The target is the HigA family addiction module antidote protein from Undibacterium.

Target sequence: MKNKPIERDPNRKPTHPGEILKENVLPELRISQAALAKKLNVSRYTISKILQAKASLNAEISVALEAHVGSTAEQWMRMQIAHDLWVARRSAKLY

Starting binder sequence: MAAASSSSRRDVPEVILYLTPDGWEIVIVRLRPGALAKVVIRDPSGKVVITKRMPFEEAEELVRELLQ

All structures and binding outcomes described here are computational predictions, and none comes from an assay.

Is predicted binding to the target diminished in the L31T+R42Y variant of the starting design? Yes, it is diminished. In a binder loop, Thr31 touches the target's Leu29 as Leu31 did. On the binder's third strand, Arg42 lies against the target's Arg12 despite their like charges, whereas Tyr42 packs on the target's Ile20 and hydrogen-bonds to Asn24. That looks attractive, but the binder loses contact with the target's Met79 and Arg8, which may offset the gain. The starting design remains the incumbent, the best so far, on which the next step builds.

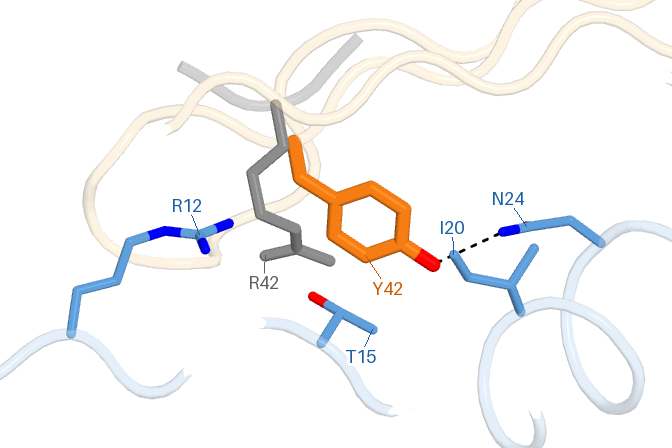
R42Y is shown near the target's Arg12, Thr15, Ile20 and Asn24, with the old side chain gray, the new one orange and target residues blue. These views use one predicted model apiece and draw its polar contacts as dashes; the text goes by what most predictions agree on, which may be fewer bonds.

Could you tell me whether R53Q+L66D loses or gains predicted affinity relative to the incumbent? It loses affinity. Arg53, on the binder's fourth strand, forms a salt bridge with the target's Glu28, and neutral Gln53 finds no lasting partner. Binder position 66, in the second helix, has no stable target contact either way. The missing bridge is a plausible cause, though aspartate could also unsettle the helix.

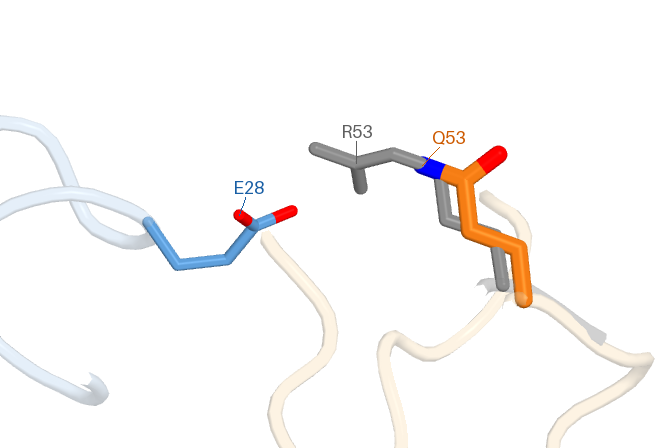
R53Q is shown with the target's Glu28.

Should G46E+I50Y be considered a gain-of-binding variant? No, its predicted binding is about neutral, so the incumbent stays. The binder's loop residue Gly46 only grazes the target's Arg12, while Glu46 makes a backbone hydrogen bond to it. Position 50, on the fourth strand, stays out of the interface. An added hydrogen bond does not guarantee a better design.

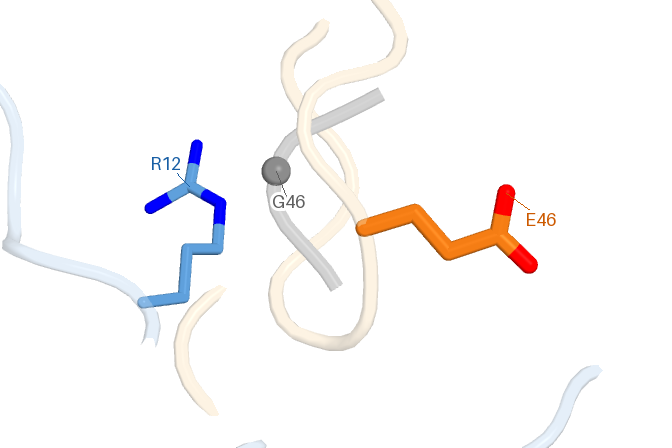
G46E is shown with the target's Arg12.

Does L31E+P44Q diminish modelled binding? Yes, it does. The binder's Glu31 trades leucine's hydrophobic contact with the target's Leu29 for a salt bridge to the target's Arg30. In another binder loop, Gln44 keeps proline's contact with the target's Ile6, leaves Arg8 and hydrogen-bonds to the backbone of Glu7 and Asp9. Such polar bonds compete with water, and may not repay the lost packing and the rigidity of proline.

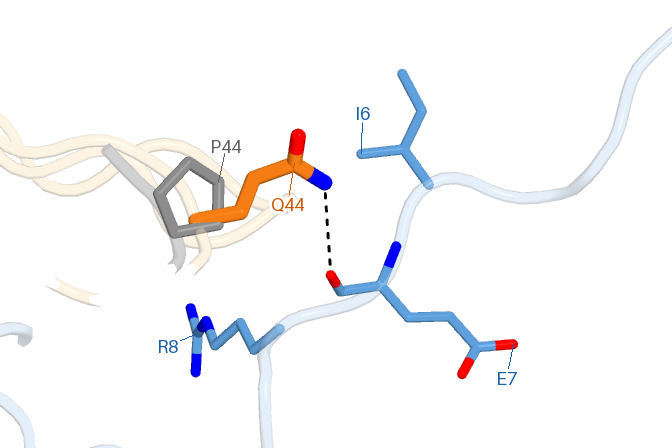
P44Q is shown with the target's Ile6, Glu7 and Arg8.

Is V29Y+L31I expected to lose or gain affinity against the incumbent? It is expected to lose a great deal. Val29, on the binder's second strand, nestles against the target's Val25, Glu28 and Leu29, but Tyr29 retains only Glu28. The binder's Ile31 also lets go of Leu29 and merely brushes Glu28. The tyrosine ring is probably too large here, although both mutations give up hydrophobic packing.

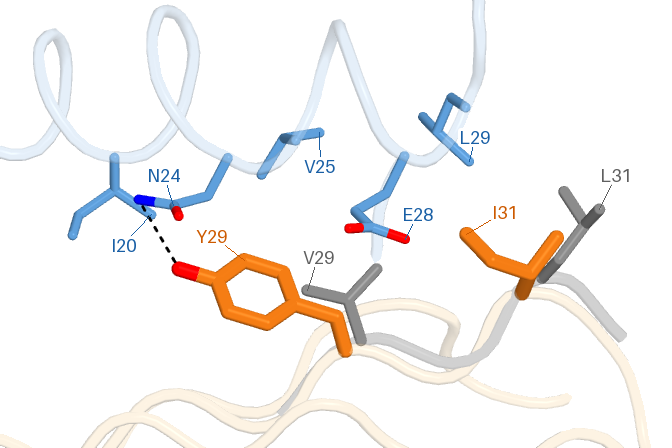
V29Y and L31I are shown with the target's Ile20, Asn24, Val25, Glu28 and Leu29.

Does P13A+P21V count as a gain-of-binding variant? No, it is predicted to lose binding. Both mutations remove prolines from binder loops. Ala13 preserves the contact with the target's Leu29, but Val21 lacks the backbone hydrogen bond that Pro21 makes to the target's Arg8. That loss, or greater loop flexibility, could account for the result.

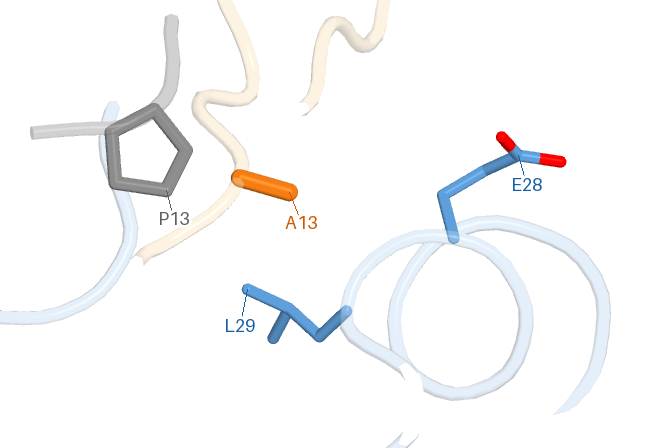
P13A is shown with the target's Glu28 and Leu29.

Is computed binding diminished in L19E+V27H? Yes, and severely. On the binder's first strand, Leu19 rests on the target's Met79, whereas Glu19 forms a salt bridge with the target's Arg8 instead. On the second strand, His27 still meets the target's Ile20, but with a polar ring in place of a small aliphatic group. Together the mutations seem to make a hydrophobic surface too polar.

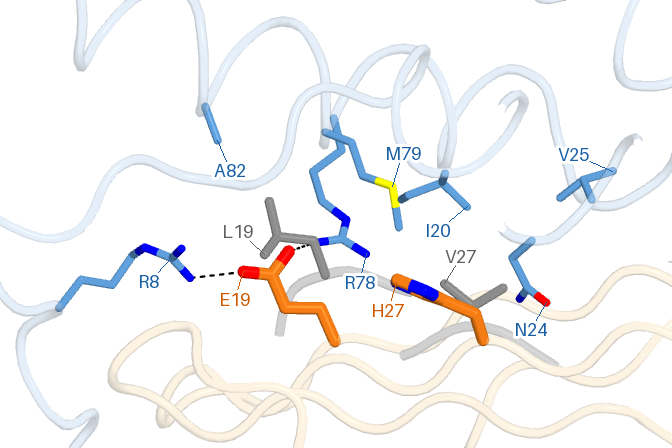
L19E and V27H are shown with target residues including Arg8, Ile20 and Met79.

Which way does predicted affinity move with T20V+E25I? It falls. Thr20, on the binder's first strand, loses its faint contact with the target's Arg8 on becoming valine. Glu25, on the second strand, hydrogen-bonds to both the side chain and the backbone of the target's Thr15. Ile25 packs on Thr15 and Met79 but cannot make those bonds. The binder also shifts on the target, which suggests that the glutamate helps position it.

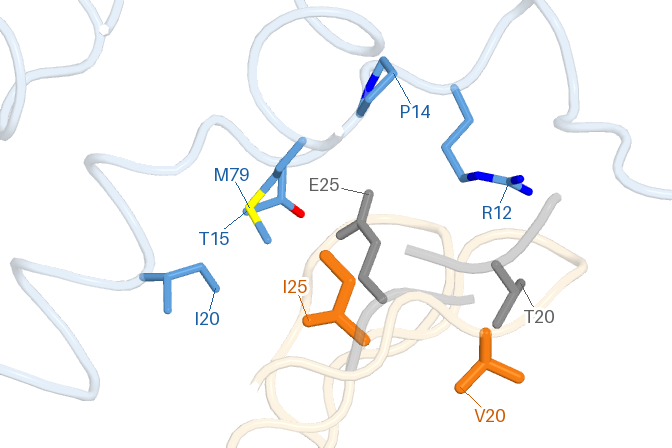
E25I and T20V are shown with target residues including Arg12, Thr15 and Met79.

Should L17K+R53K be considered a gain-of-binding variant? No, predicted binding drops sharply. In the incumbent, Leu17 on the first strand packs against the target's Ser71, Trp76 and Met79 and makes a backbone hydrogen bond to Ser71, while the binder's Arg53 pairs with the target's Glu28. The variant cannot be placed reliably, so its contacts are unknown. R53K preserves a charge, whereas L17K brings one to a largely hydrophobic site and is the likelier cause.

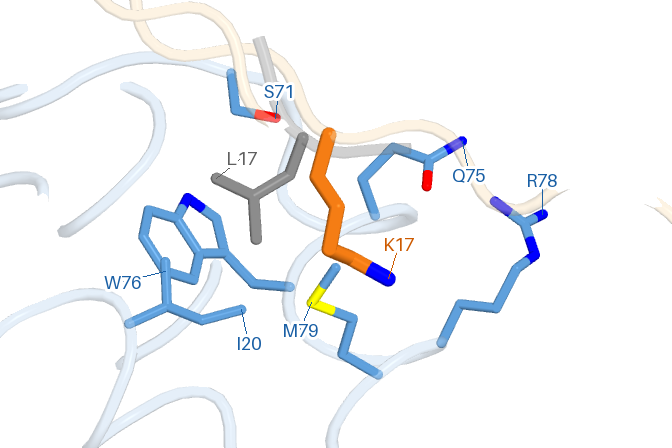
L17K, laid onto the earlier design's pose, is shown with target residues including Ser71, Trp76 and Met79.

Is predicted binding diminished in D11G+P13Q? No, it is enhanced, and this variant becomes the incumbent. Both mutations lie in the loop before the binder's first strand. Neither Asp11 nor Gly11 holds on to the target, and Gln13 packs on the target's Leu29 as proline did. Elsewhere, the binder's Leu19 gains contact with the target's Arg78, and its Leu31 with the target's Arg30. A more pliable loop may let the binder settle better, but neither mutation can be credited alone.

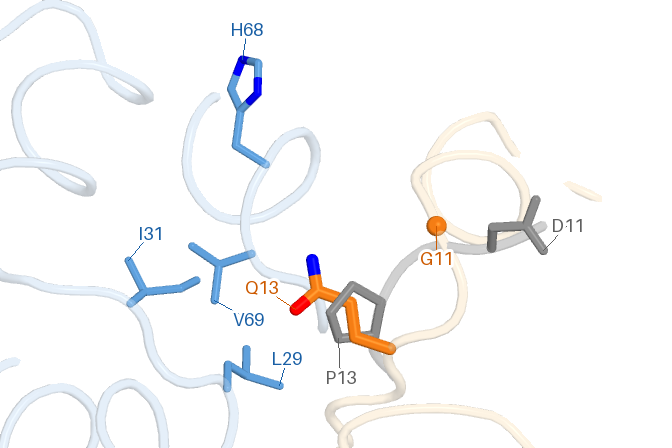
P13Q and D11G are shown with the target's Leu29, Ile31, His68 and Val69.

Could you say whether R30L+R42Y loses or gains modelled affinity relative to this incumbent? It loses affinity. Binder position 30, on the second strand, only skims the target's Leu29 with either side chain. The binder's Tyr42 again bonds to the target's Asn24, giving up arginine's contact with Arg12 and its hydrogen bond to Thr15. R42Y has now fared worse with different partners, hinting that the arginine is useful despite the nearby positive charge.

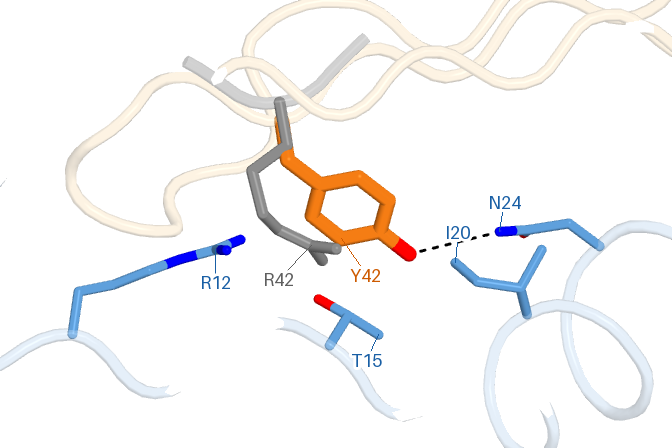
R42Y is shown with the target's Arg12, Thr15, Ile20 and Asn24.

Is K38L+T51H a gain-of-binding variant? Yes, it is predicted to gain binding, and it takes over as the incumbent. On the binder's third strand, Lys38 packs against the target's Glu28 without forming a salt bridge. Leu38 keeps that contact and adds the target's Asn24, so a branched, nonpolar side chain may cover this helix surface better. Binder position 51, on the fourth strand, has no stable target contact before or after, though an indirect contribution is possible.

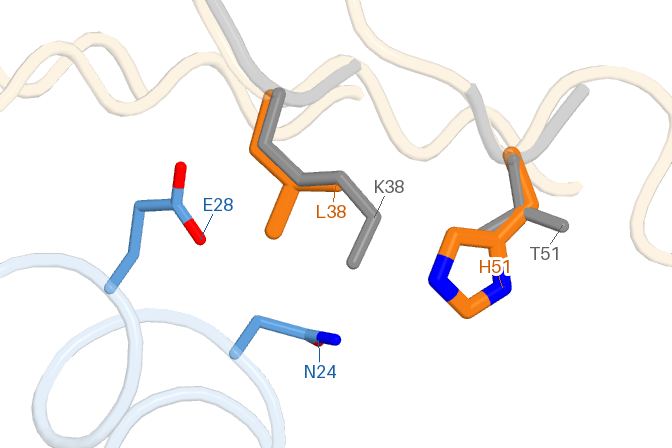
K38L and T51H are shown with the target's Asn24 and Glu28.

Does S5E+L31R diminish predicted binding? No, it is about the same, and the incumbent is kept. Position 5, in the binder's first helix, stays clear of the target. The binder's Arg31 loses leucine's contact with the target's Leu29 but still packs on the target's Arg30. It brings a like charge close to that residue, yet the binder's Arg32 no longer does, so the two effects may balance.

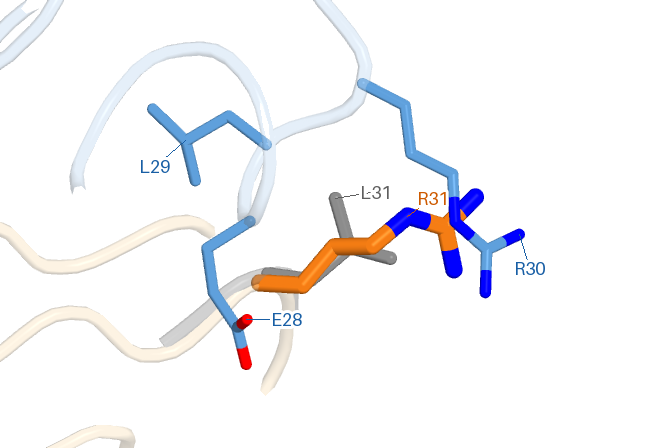
L31R is shown with the target's Glu28, Leu29 and Arg30.

Does R9L+D22E lose or gain computed affinity? It shows neither a clear gain nor a clear loss. Arg9, in the binder's first helix, has a salt bridge to the target's Glu66 that Leu9 cannot make. In a binder loop, Glu22 grazes the target's Arg8 just as Asp22 does. The bridge appears dispensable, perhaps because water and salt screen it.

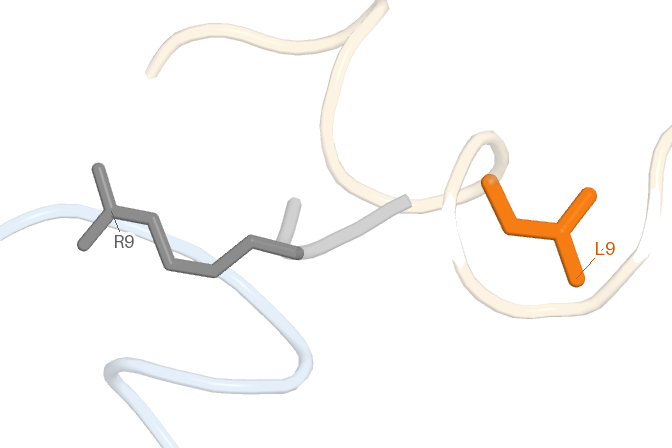
R9L is shown with the old binder laid onto the new pose and no target residue close enough to be drawn.

Should L17K+S45Q be regarded as a gain-of-binding variant? No, it suffers a large predicted loss. The binder's Ser45, in a loop, only lightly touches the target's Ile6, Glu7, Asp9 and Arg12, while its Leu17 sits against Ser71, Trp76 and Met79. Once more the variant has no dependable placement. The same outcome with a different partner strengthens the inference that this site rejects lysine's charge.

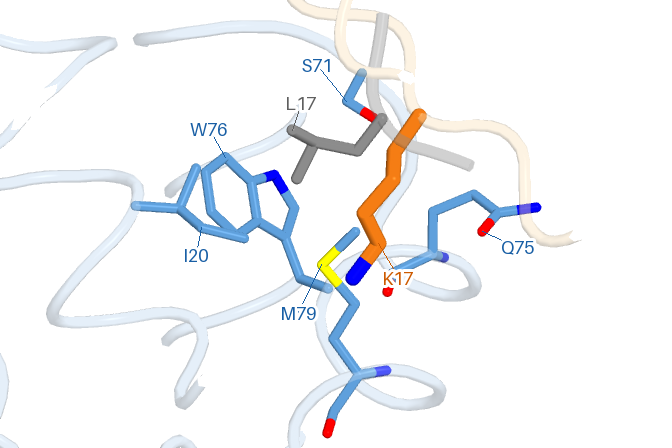
L17K, laid onto the earlier design's pose, is shown with the target's Ile20, Ser71, Gln75, Trp76 and Met79.

Is modelled binding diminished in D22E+L31R? No, it is essentially unchanged. The binder's Glu22 now makes a backbone hydrogen bond to the target's Arg8, and its Arg31 keeps both of leucine's contacts, with the target's Leu29 and Arg30. Arginine's long aliphatic stem can probably stand in for leucine here. With no clear benefit, neither mutation is carried forward.

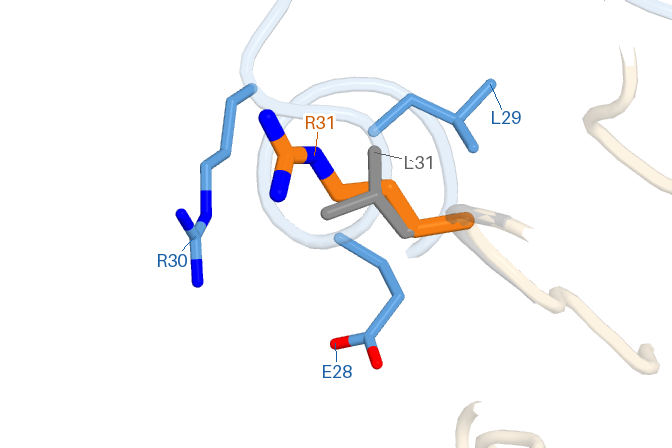
L31R is shown beside the target's Glu28, Leu29 and Arg30.

Can you tell me whether D22Y+I26W loses or gains predicted affinity? It loses heavily. The binder's Tyr22 reaches the target's Pro5, where Asp22 just brushed Arg8. On the second strand, Trp26 lacks isoleucine's slight contact with the target's Met79, and the binder's Asp43 parts from the target's Ile6. These small changes hardly explain so large a drop; the bulky tryptophan may disturb the binder's own fold.

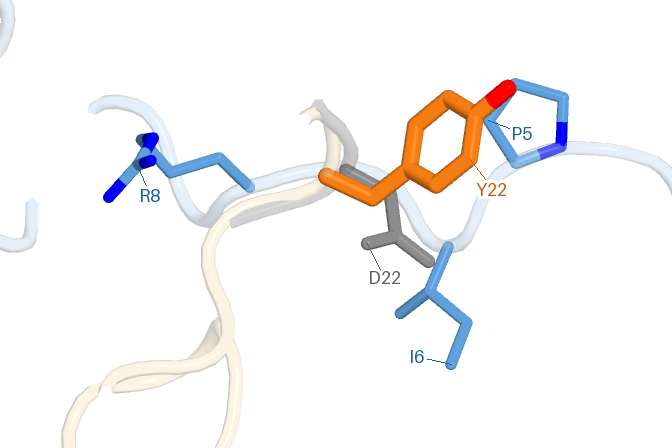
D22Y is shown with the target's Pro5, Ile6 and Arg8.

Should A2S+L31R be considered a gain-of-binding variant? No, predicted binding is about neutral. Position 2, in the binder's N-terminal tail, has no lasting target contact as either residue. The binder's Arg31 again packs on the target's Leu29 and Arg30 as leucine does, supporting the view that arginine is tolerated here without being an improvement.

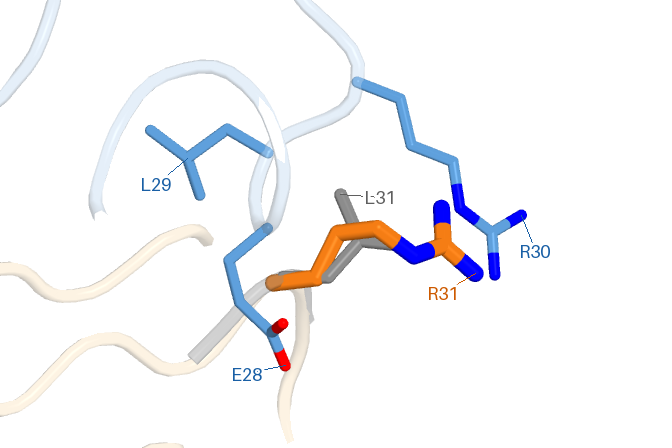
L31R is shown near the target's Glu28, Leu29 and Arg30.

The best design overall carries D11G+P13Q+K38L+T51H. It is predicted to bind far better than the starting design, and its interface is modelled with confidence.

Final binder sequence: MAAASSSSRRGVQEVILYLTPDGWEIVIVRLRPGALALVVIRDPSGKVVIHKRMPFEEAEELVRELLQ

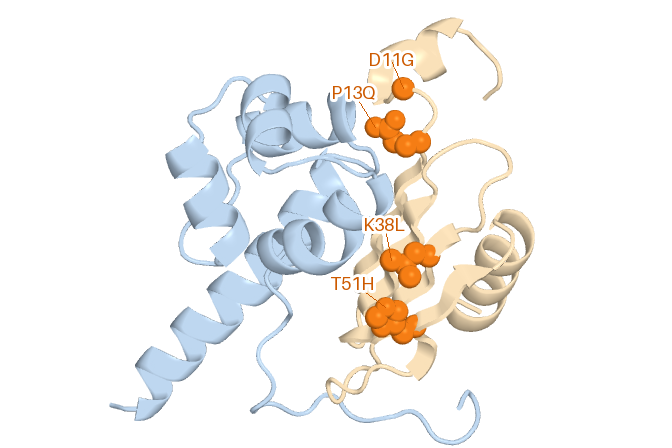
The whole final complex is shown with the target pale blue, the binder pale orange and the side chains that differ from the start as orange spheres.

What, then, does this target want from a binder? The predictions favor a sheet with modestly sized aliphatic side chains at its center. The binder's Leu17 lies on the target's Trp76 and Met79, Leu19 on Arg78 and Met79, Val27 on Ile20, and Val29 on Val25, Glu28 and Leu29. The binder's Val15 packs on the target's Val25, Val69 and Gly70, and backbone hydrogen bonds tie this first strand to the target's Ser71 and Gln75.

Around that center, the predictions favor a binder glutamate at 25 for the target's Thr15 and Arg12, arginine at 53 for Glu28, and leucine at 38 across Asn24 and Glu28. They also favor glycine at 11 together with glutamine at 13, which in the final model hydrogen-bonds to the backbone of the target's His68 and Val69. Binder position 31 accepts leucine or arginine.

Since every mutation comes paired with another, the cautions are inferences. The predictions argue most strongly against lysine at binder position 17, and also against making 19 and 27 polar, putting large aromatic rings at 29 or at 22 and 26, placing tyrosine at 42, and trading hydrophobic packing for new salt bridges.